# A nanobody against 3-isopropylmalate dehydratase

3-Isopropylmalate dehydratase is an enzyme of leucine biosynthesis. The target here comes from Sphingomonas, and its sequence may represent a single domain.

Target sequence: MTPWRPLSARAAVLASPDIDTDKILPARFMKGLERHGLGVHLFADVRTGDPAYALAADRAIIVAGRNFGSGSSREHAVWALTGHGIRCVIAPSFGSIFAGNAASNGLLLATVSDADLATLADHLAAVPDAPVAVDLHAQEIRTGNIMVGFAIDPAVREALIAGLDDIGRTLRHQDAIAAYEAAH

The binder is a 125-residue nanobody, numbered sequentially along its chain rather than by an antibody scheme.

Starting sequence: QVQLVESGGGSVQAGGSLRLSCAASGSFDYVLILGWFRQAPGKEREGVAALLRINGETYYADSVKGRFTVSLDNAKNTVYLQMNSLKPEDTALYYCAAYALLKEGSSSFRLIKYWGQGTQVTVSA

Modelled complex:
């Protein structure tokens, strides 16, 4: 199997349900054609009243409540997340349109049970700087002594693995090809 | 939707160095994997190096490990291949490649490969 290394990063816990796309990126920032530069506006309306939404730059993972990314169909919310440096959201469920936009923009969505989300959130509340490892190949999330499984859209997982296999297969064959050509 | 333009190729003596650049334009945020490939005359195209955007991990062919380094400058949408200690065996046309995830319908995805036009690297003995 192709050597996919787990994403390992610190996480932000936003355990509230129904964090919608307007909360993620207020509509007033959606007027431009620019997709870059939106990351500075991530959670702009809520972060002044709740510091949990003022994510540090080293938080590449969000642990969130159910129905993350609910609301409108615009990709701008995904661009705000990726532009801020978020690479993965772990939640019990996602808004369907948001989920469709996330994969094609390089944002990994990992679905866990409500019980496993609570376990992760409780651990991260006690140890906020704990690294969280998201292993796409094993479909496991690990932090401290905790290991939980996650689901991802099977079509998305297959496409990512196929890309890694395509490159990794070619990279692994080069020594054998070179040795054969040198001997012949 | 992704356009790739390579530059930085040329002729160099064995033991020398070159730095290839690949400027990307268009829907660069949809790109999940960036890679460098090469094709020598009469041989099949082969992978040289890859970079995963999601976690920054890099992968190299065994024949170039320790000599080549792939990197990404997100601000300039530019992928680099630093090639050191070049050998005549490294002579090839070098291509930048981008692997992007295209959504096709409600529950299916397709991995699309985009290719640059290539830049020639020639290493003389």
């Amino acid at each position: 199997m192709t050597p996919w290394r787990p994403l390992s990063a610190r996480a932000a816990v936003l355990a509230s349900p129904d964090i919608d796309t307007d909360k993620i990126l207020p509509a007033r920032f959606m007027k431009g054609l620019e997709r870059h530069g939106l990351g500075v506006h991530l959670f702009a309306d809520v972060r002044t009243g709740d510091p949990a939404y003022a994510l540090a730059a080293d938080r590449a993972i969000i642990v969130a409540g159910r129905n993350f990314g609910s609301g409108s169909s615009r990709e701008h919310a995904v661009w705000a997340l990726t532009g801020h440096g978020i690479r993965c959201v772990i939640a019990p469920s996602f808004g369907s349109i948001f989920a469709g936009n996330a994969a094609s923009n390089g944002l990994l969505l990992a679905t866990v049970s409500d019980a496993d989300l609570a376990t992760l959130a409780d651990h991260l509340a006690a140890v906020p700087d704990a690294p969280v490892a998201v292993d796409l190949h094993a479909q496991e999330i690990r932090t401290g002594n905790i290991m939980v499984g996650f689901a991802i859209d099977p079509a998305v997982r297959e496409a990512l693995i196929a890309g890694l296999d395509d490159i990794g297969r070619t990279l692994r064959h080069q020594d054998a090809i070179a040795a054969y050509e040198a001997a012949h | 939707q992704v356009q790739l333009v390579e530059s930085g190729g040329g002729s160099v003596q064995a033991g020398g160095s070159l730095r290839l650049s690949c400027a990307a334009s268009g829907s660069f945020d949809y790109v999940l994997i960036l890679g460098w490939f090469r094709q020598a005359p009469g041989k099949e195209r082969e992978g040289v190096a890859a970079l995963l955007r999601i976690n920054g991990e890099t992968y190299y062919a065994d024949s170039v490990k320790g000599r080549f380094t792939v990197s990404l400058d997100n601000a300039k949408n530019t992928v680099y291949l630093q090639m050191n200690s070049l050998k005549p065996e490294d002579t090839a046309l070098y291509y930048c490649a981008a692997y992007a995830l295209l959504k096709e319908g409600s529950s299916s995805f397709r991995l699309i490969k985009y290719w640059g036009q290539g830049t020639q690297v020639t290493v003389s003995a």

The site joins the target's N-terminal stretch, the region from A103 to L108, and a largely nonpolar, mostly helical surface from A155 to T170. The binder's CDR1 lies across the latter two, CDR2 reaches toward the N-terminus, and CDR3 meets target A103, A155, V156 and D166. All structures and changes in binding described here are predictions, with no laboratory measurement behind them. Each candidate is made from the current lead and compared with it, beginning with the starting design.

## N55->D and K113->F

The calculation disfavors N55->D combined with K113->F. In the current lead, binder N55 hydrogen-bonds to the backbone of target R5 and rests against L7, while binder K113 forms a salt bridge with target D166. Aspartate lacks asparagine's hydrogen-bond donor, and phenylalanine cannot pair with a charge. Either loss could matter, but the candidate has no reliably modelled position on the target.

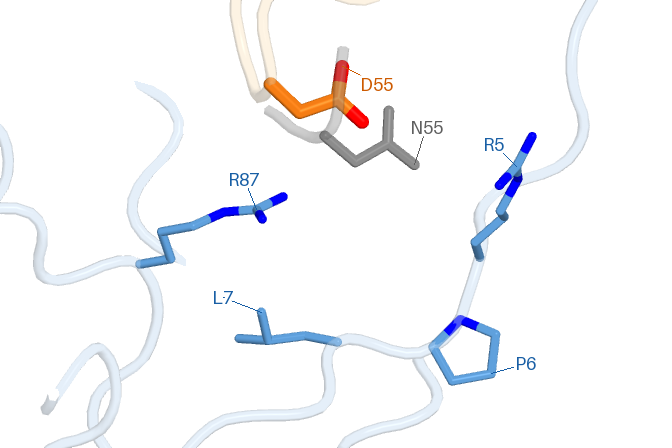
The N55->D swap near target R5, P6, L7 and R87, with the old side chain gray, the new one orange and target residues blue. Here and below, any dashes link polar atoms that lie close in one sampled model; some don't hold up in repeat predictions, and the text doesn't count them.

## F109->Y

F109->Y is neither favored nor disfavored by the calculation. Binder F109 lies against target A103, A155 and V156, and tyrosine keeps the contacts with A155 and V156. Elsewhere, binder D29 gains a salt bridge to target R35, and binder Y59 leaves target P3. The added hydroxyl appears tolerated, but the current lead stays.

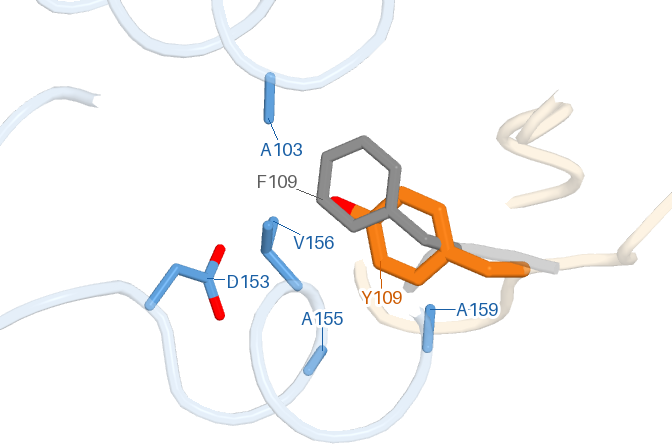
F109->Y beside target A103, A155 and V156.

## I33->G, L52->T and L111->E

Together, I33->G, L52->T and L111->E are disfavored, and no dependable complex emerges. Binder I33 ordinarily covers target G163, L164 and I167, binder L52 also meets L164, and binder L111 skims target A159, A162 and G163. The swaps strip away nonpolar surface and add a charge, plausibly a poor match for this hydrophobic face, though their effects cannot be separated.

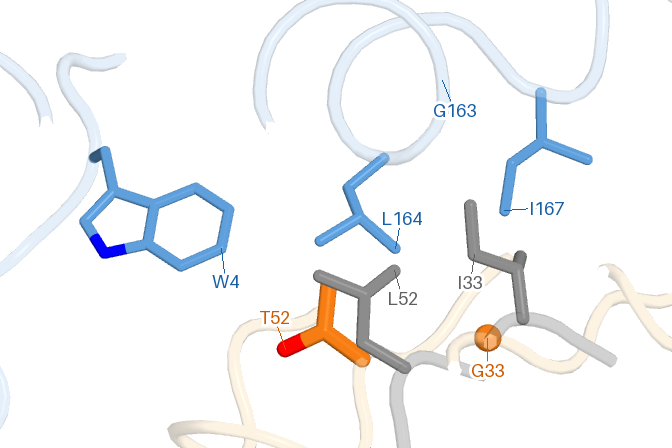
I33->G and L52->T with target W4, G163, L164 and I167.

## A50->P and I54->P

The pairing of A50->P with I54->P is disfavored by the calculation. Binder A50 sits against target I167, and binder I54 against target L108. Proline restricts the backbone and removes its amide hydrogen, so these swaps may distort CDR2. The candidate's placement is too uncertain to confirm this.

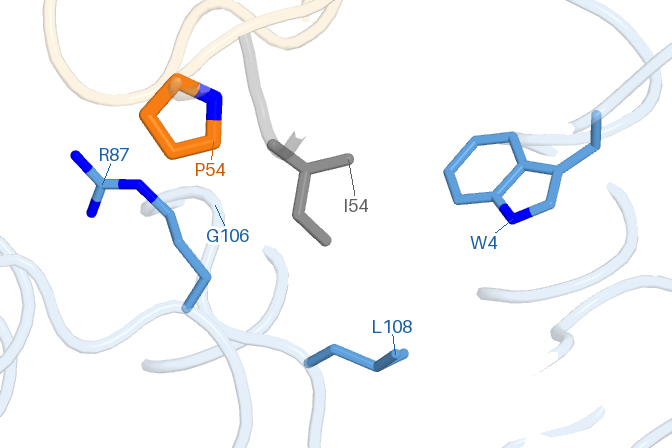
I54->P, overlaid on the earlier design's pose, near target W4, R87, G106 and L108.

## R53->W and L101->H

For R53->W with L101->H, the result is unfavorable. Binder R53 only brushes target R87, whereas binder L101 makes a nonpolar contact with target A103. Tryptophan adds bulk and histidine adds polarity, but without a trustworthy model of the complex, neither can be singled out.

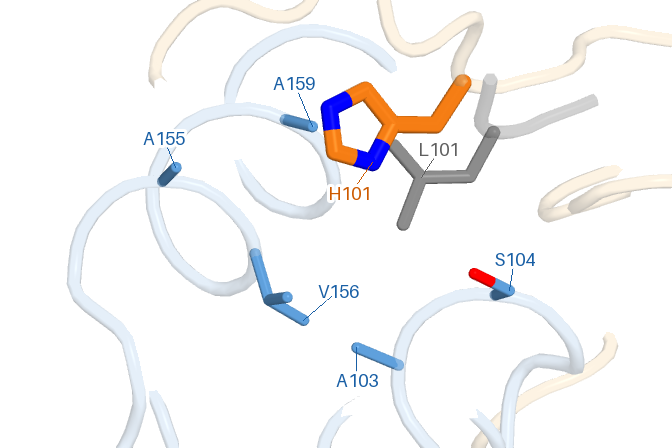
L101->H near target A103, S104, V156 and A159.

## Y30->S and Y59->Q

The calculation favors Y30->S together with Y59->Q. Binder Y30 had hydrogen-bonded to target R35 and E75 and leaned on R35, S104 and N105; serine merely grazes S104, N105 and G106. Binder Y59 gives up its packing and backbone hydrogen bond with target P3, and glutamine lies loosely near R5, L171 and R172.

These losses do not explain the gain, although smaller side chains might let the binder settle differently. Both swaps enter the current lead.

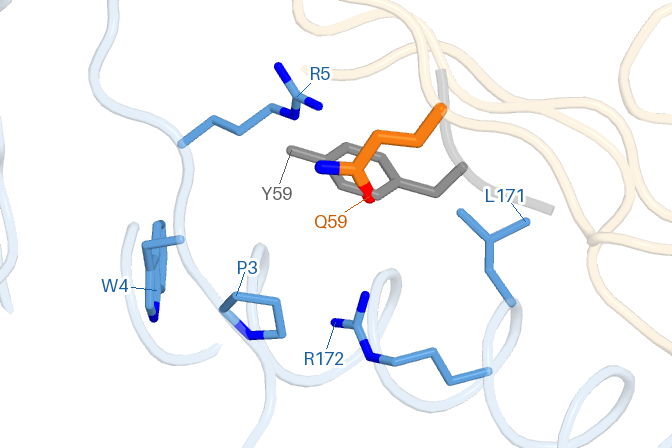
Y59->Q among target P3, W4, R5, L171 and R172.

## S107->F

S107->F is strongly disfavored. Binder S107 has only a glancing contact with target A155, yet with phenylalanine there the binder can no longer be placed with confidence. The ring may crowd the edge of the site or alter the shape of CDR3. A residue that contributes little contact is not necessarily free to change.

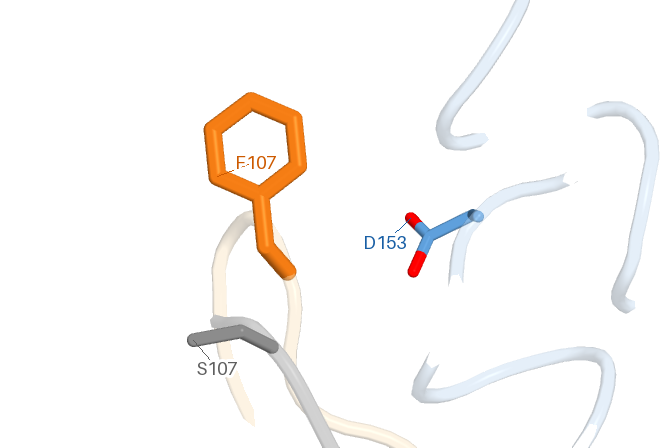
S107->F near target D153.

## L32->Y

On its own, L32->Y is strongly favored by the calculation. Binder L32 touches target G106 and L160. Tyrosine preserves those contacts, reaches L108, and hydrogen-bonds to the backbone of target A103 and L107. Elsewhere, binder D29 gains a backbone-to-backbone hydrogen bond with target G106, and binder A50 and E57 come against target W4.

Tyrosine seems to suit a spot where nonpolar side chains border available backbone groups, since its ring serves the former and its hydroxyl the latter. This candidate becomes the current lead.

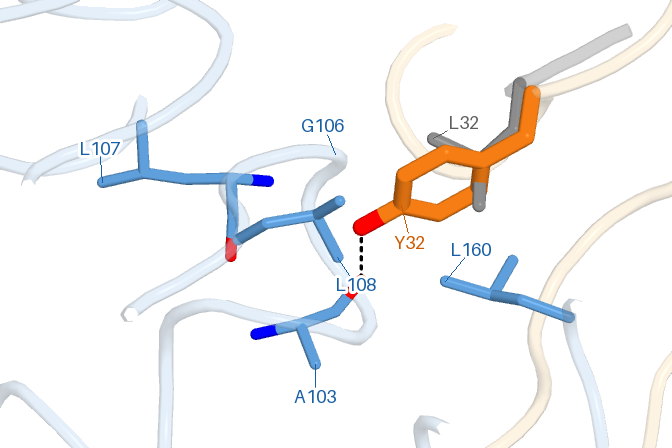
L32->Y with target A103, G106, L107, L108 and L160.

## S30->G and L111->E

Combining S30->G with L111->E is disfavored by a wide margin. Both binder positions remain in only faint contact with the target, but their surroundings shift. Binder Y32 loses target G106 and its hydrogen bond to A103, instead touching G163 and bonding to the backbone of A159. Binder D29 loses its bond to target G106, while the backbone of binder R53 gains one to target R87.

A more flexible CDR1, or a charge beside the nonpolar target helix, could be what displaces the tyrosine.

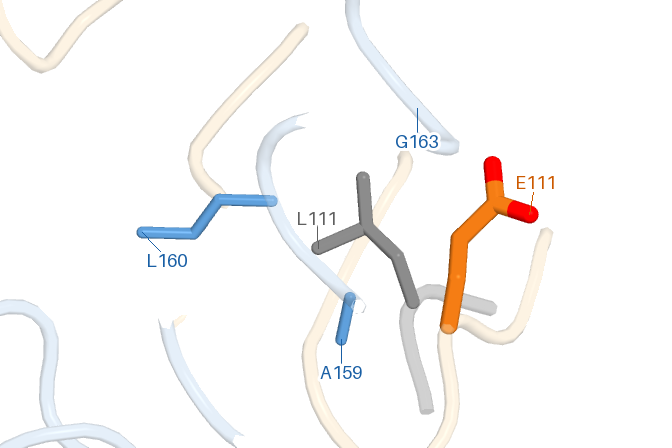
L111->E facing target A159, L160 and G163.

## F109->Y

With binder Y32 present, F109->Y leaves the calculated outcome essentially unchanged. Tyrosine meets target A103, A155 and V156 just as phenylalanine does, suggesting that the shared ring does the work. The swap is not carried forward here.

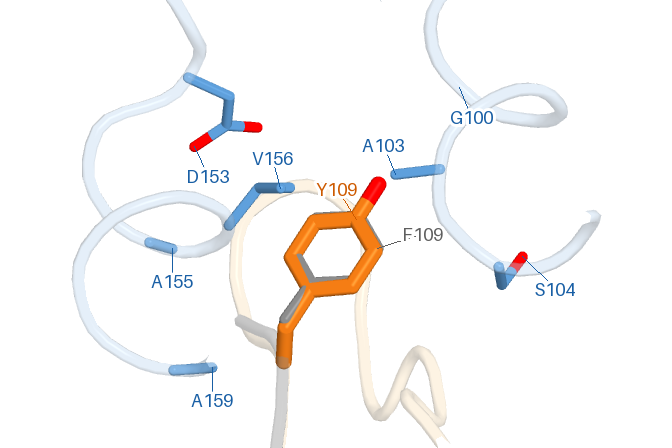
F109->Y near target A103, D153, A155 and V156.

## D29->N, S30->H and N55->T

The calculation disfavors the set D29->N, S30->H and N55->T. Binder H30 meets target S104 more firmly than serine does, and binder T55 turns a marginal contact with target L7 into a close one. Binder N29 stays against target N105 but lacks the backbone bond to G106.

Binder Y32 again shifts, losing target A103, G106 and L108 and bonding to the backbone of A159 and L160; binder L101 also reaches A159. The new contacts apparently do not make up for unseating CDR1.

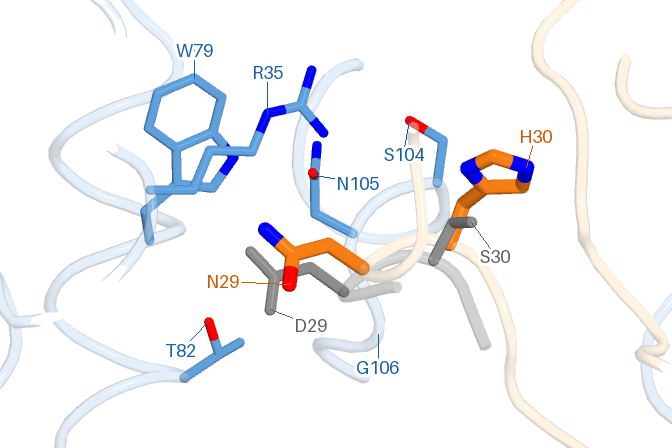
D29->N and S30->H near target R35, S104, N105 and G106.

## S30->H, R53->K and Q59->Y

A candidate carrying S30->H, R53->K and Q59->Y is heavily disfavored. Binder H30 makes only light contacts. Lysine at binder position 53 ends the close approach of like charges with target R87 but finds no steady partner, and binder D29 gains a salt bridge to target R35.

In the current lead, binder Q59 rests on target W4. Tyrosine meets L171 instead, and binder A50 and E57 lose W4 too. Uncovering this large aromatic side chain is a plausible cost, though no swap is isolated.

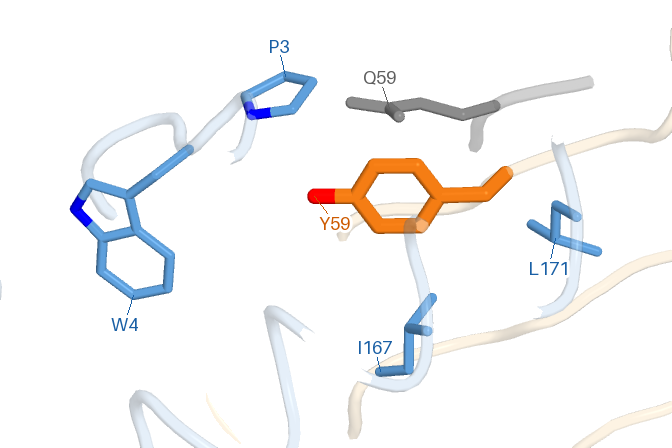
Q59->Y with target P3, W4, I167 and L171.

## S30->D, I54->L and Y99->T

S30->D, I54->L and Y99->T are together strongly disfavored, leaving the binding geometry unresolved. Binder Y99 normally spans target G163, D166 and I167 and hydrogen-bonds to D166, a reach threonine is unlikely to match. Leucine changes the branching at binder position 54, which fits among target L7, R87 and L108, and aspartate puts a charge near target S104 and G106. Any of these may contribute.

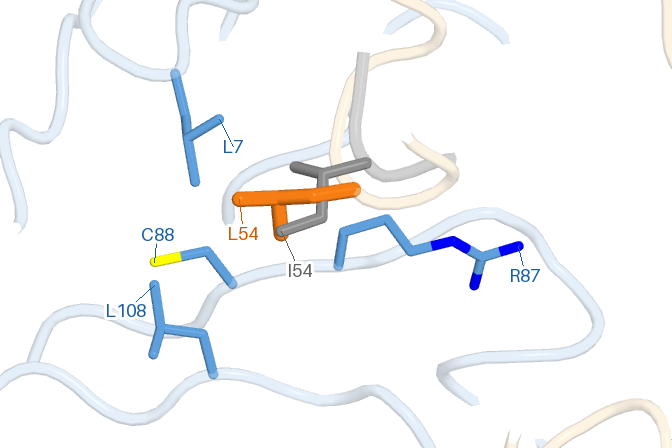
I54->L near target L7, R87, C88 and L108.

## S30->A, A50->E and L111->F

The calculation weighs heavily against S30->A with A50->E and L111->F, and offers no credible docking. Binder A50 is tucked against target W4 and I167, where a longer, charged glutamate would be expected to fit poorly. However, the lost hydroxyl at binder position 30, or the added ring facing target A159, L160 and G163, could also be responsible.

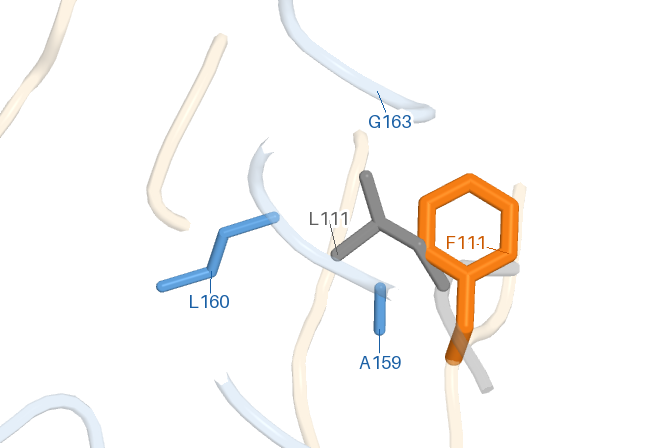
L111->F, overlaid on the earlier design's pose, facing target A159, L160 and G163.

## L52->G, L101->F and F109->Y

Taken together, L52->G, L101->F and F109->Y are strongly disfavored. Binder L52 bridges target W4 and L164, while glycine scarcely reaches W4. Binder F101 keeps target V156 but trades A103 for A159 and L160. Binder Y109 also leaves A103, which binder Y32 now touches, and binder D29 pairs with target R35.

Because F109->Y is neutral alone, suspicion falls on the gap at position 52 or the larger residue at 101.

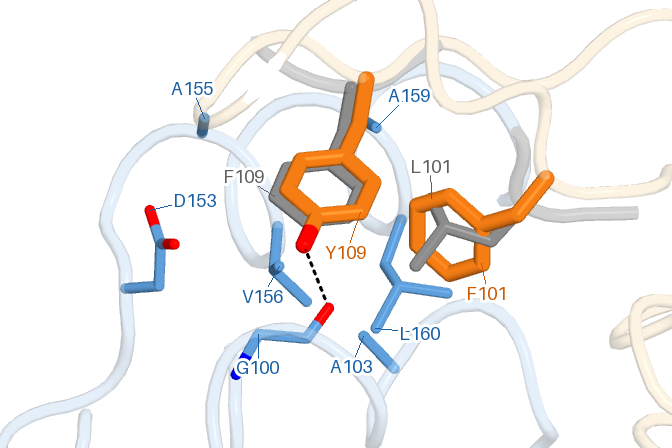
F109->Y and L101->F around target A103, A155, V156, A159 and L160.

## Y32->V, Q59->W and L101->G

Y32->V, Q59->W and L101->G prove markedly unfavorable in the calculation, and the binder's position becomes uncertain. Valine cannot make the hydroxyl bonds of binder Y32 to target A103 and L107. Glycine removes the side chain that meets target A103 and V156, and tryptophan adds bulk beside target W4. The outcome fits an important role for Y32 without isolating it.

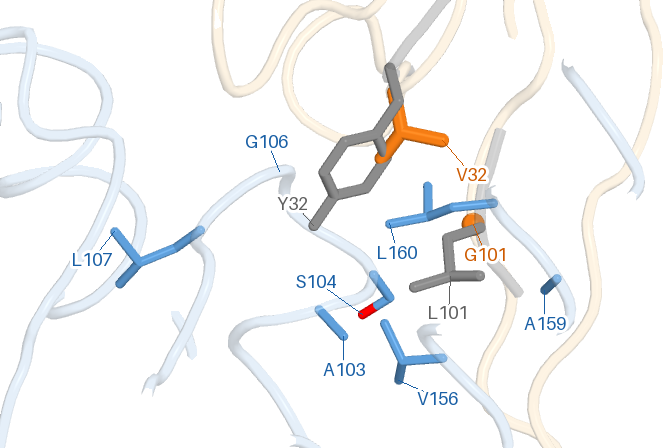
Y32->V and L101->G near target A103, G106, L107, V156 and L160.

## D29->N, N55->T and F109->Y

The combination of D29->N, N55->T and F109->Y is favored by the calculation. Binder N29 retains both the contact with target N105 and the backbone bond to G106. Binder T55 settles against target L7, perhaps through its methyl group. Binder Y109 holds target A155 and V156 but releases A103, against which binder Y32 now lies.

The same swaps at 29 and 55 were disfavored when accompanied by S30->H and lacking F109->Y. That hints that histidine was the liability, but does not prove it. All three swaps are kept.

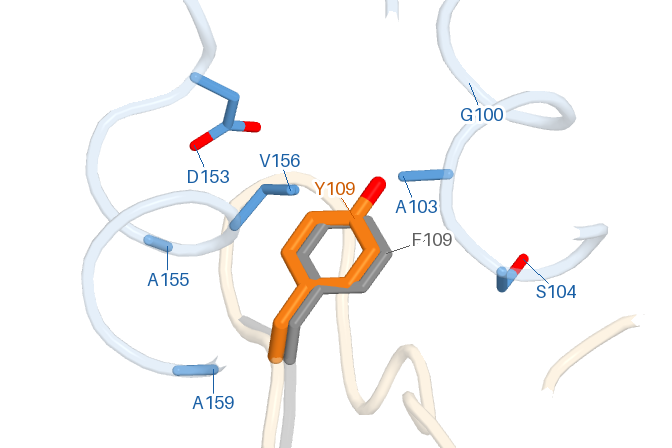
F109->Y among target G100, A103, A155, V156 and A159.

## The resulting design

This last candidate is the best overall. It carries D29->N, Y30->S, L32->Y, N55->T, Y59->Q and F109->Y, has a confidently modelled interface, and is strongly favored over the start.

Final sequence: QVQLVESGGGSVQAGGSLRLSCAASGSFNSVYILGWFRQAPGKEREGVAALLRITGETQYADSVKGRFTVSLDNAKNTVYLQMNSLKPEDTALYYCAAYALLKEGSSSYRLIKYWGQGTQVTVSA

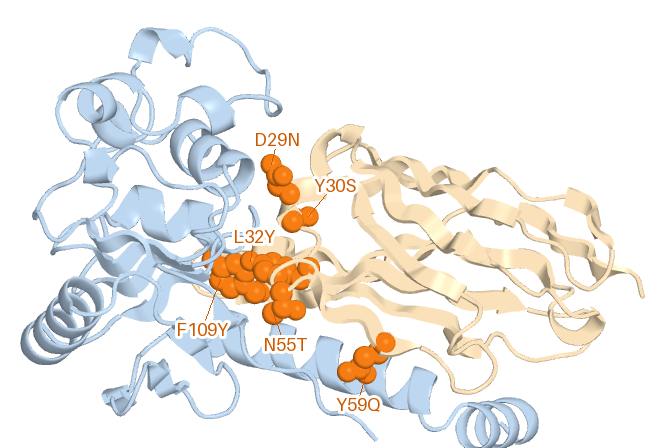
The whole final complex, with the target pale blue, the binder pale orange and side chains that differ from the start as orange spheres.

## What the target asks of a binder

The predictions most clearly favor tyrosine at binder position 32, with its ring against target G106, L108 and L160 and a hydrogen bond to the backbone of A103. Beside it, they favor designs with serine at 30 and the backbone of residue 29 bonded to target G106.

The modelled hydrophobic center uses binder I33, F37, a small A50 and L52 to cover target W4, L164, I167 and T170, with binder Q59 also against W4. Binder I54 and T55 supply branched side chains for target L108 and L7. In CDR3, L101 meets target A103, either phenylalanine or tyrosine at 109 covers A155 and V156, and Y99 and K113 provide a hydrogen bond and a salt bridge to target D166.

The calculation argues directly against phenylalanine at binder position 107. Combined swaps suggest, less certainly, avoiding prolines in CDR2, glycine in place of hydrophobic contacts, and acidic residues at 50 or 111. Extra contacts elsewhere are not predicted to compensate when binder Y32 is displaced or target W4 is uncovered.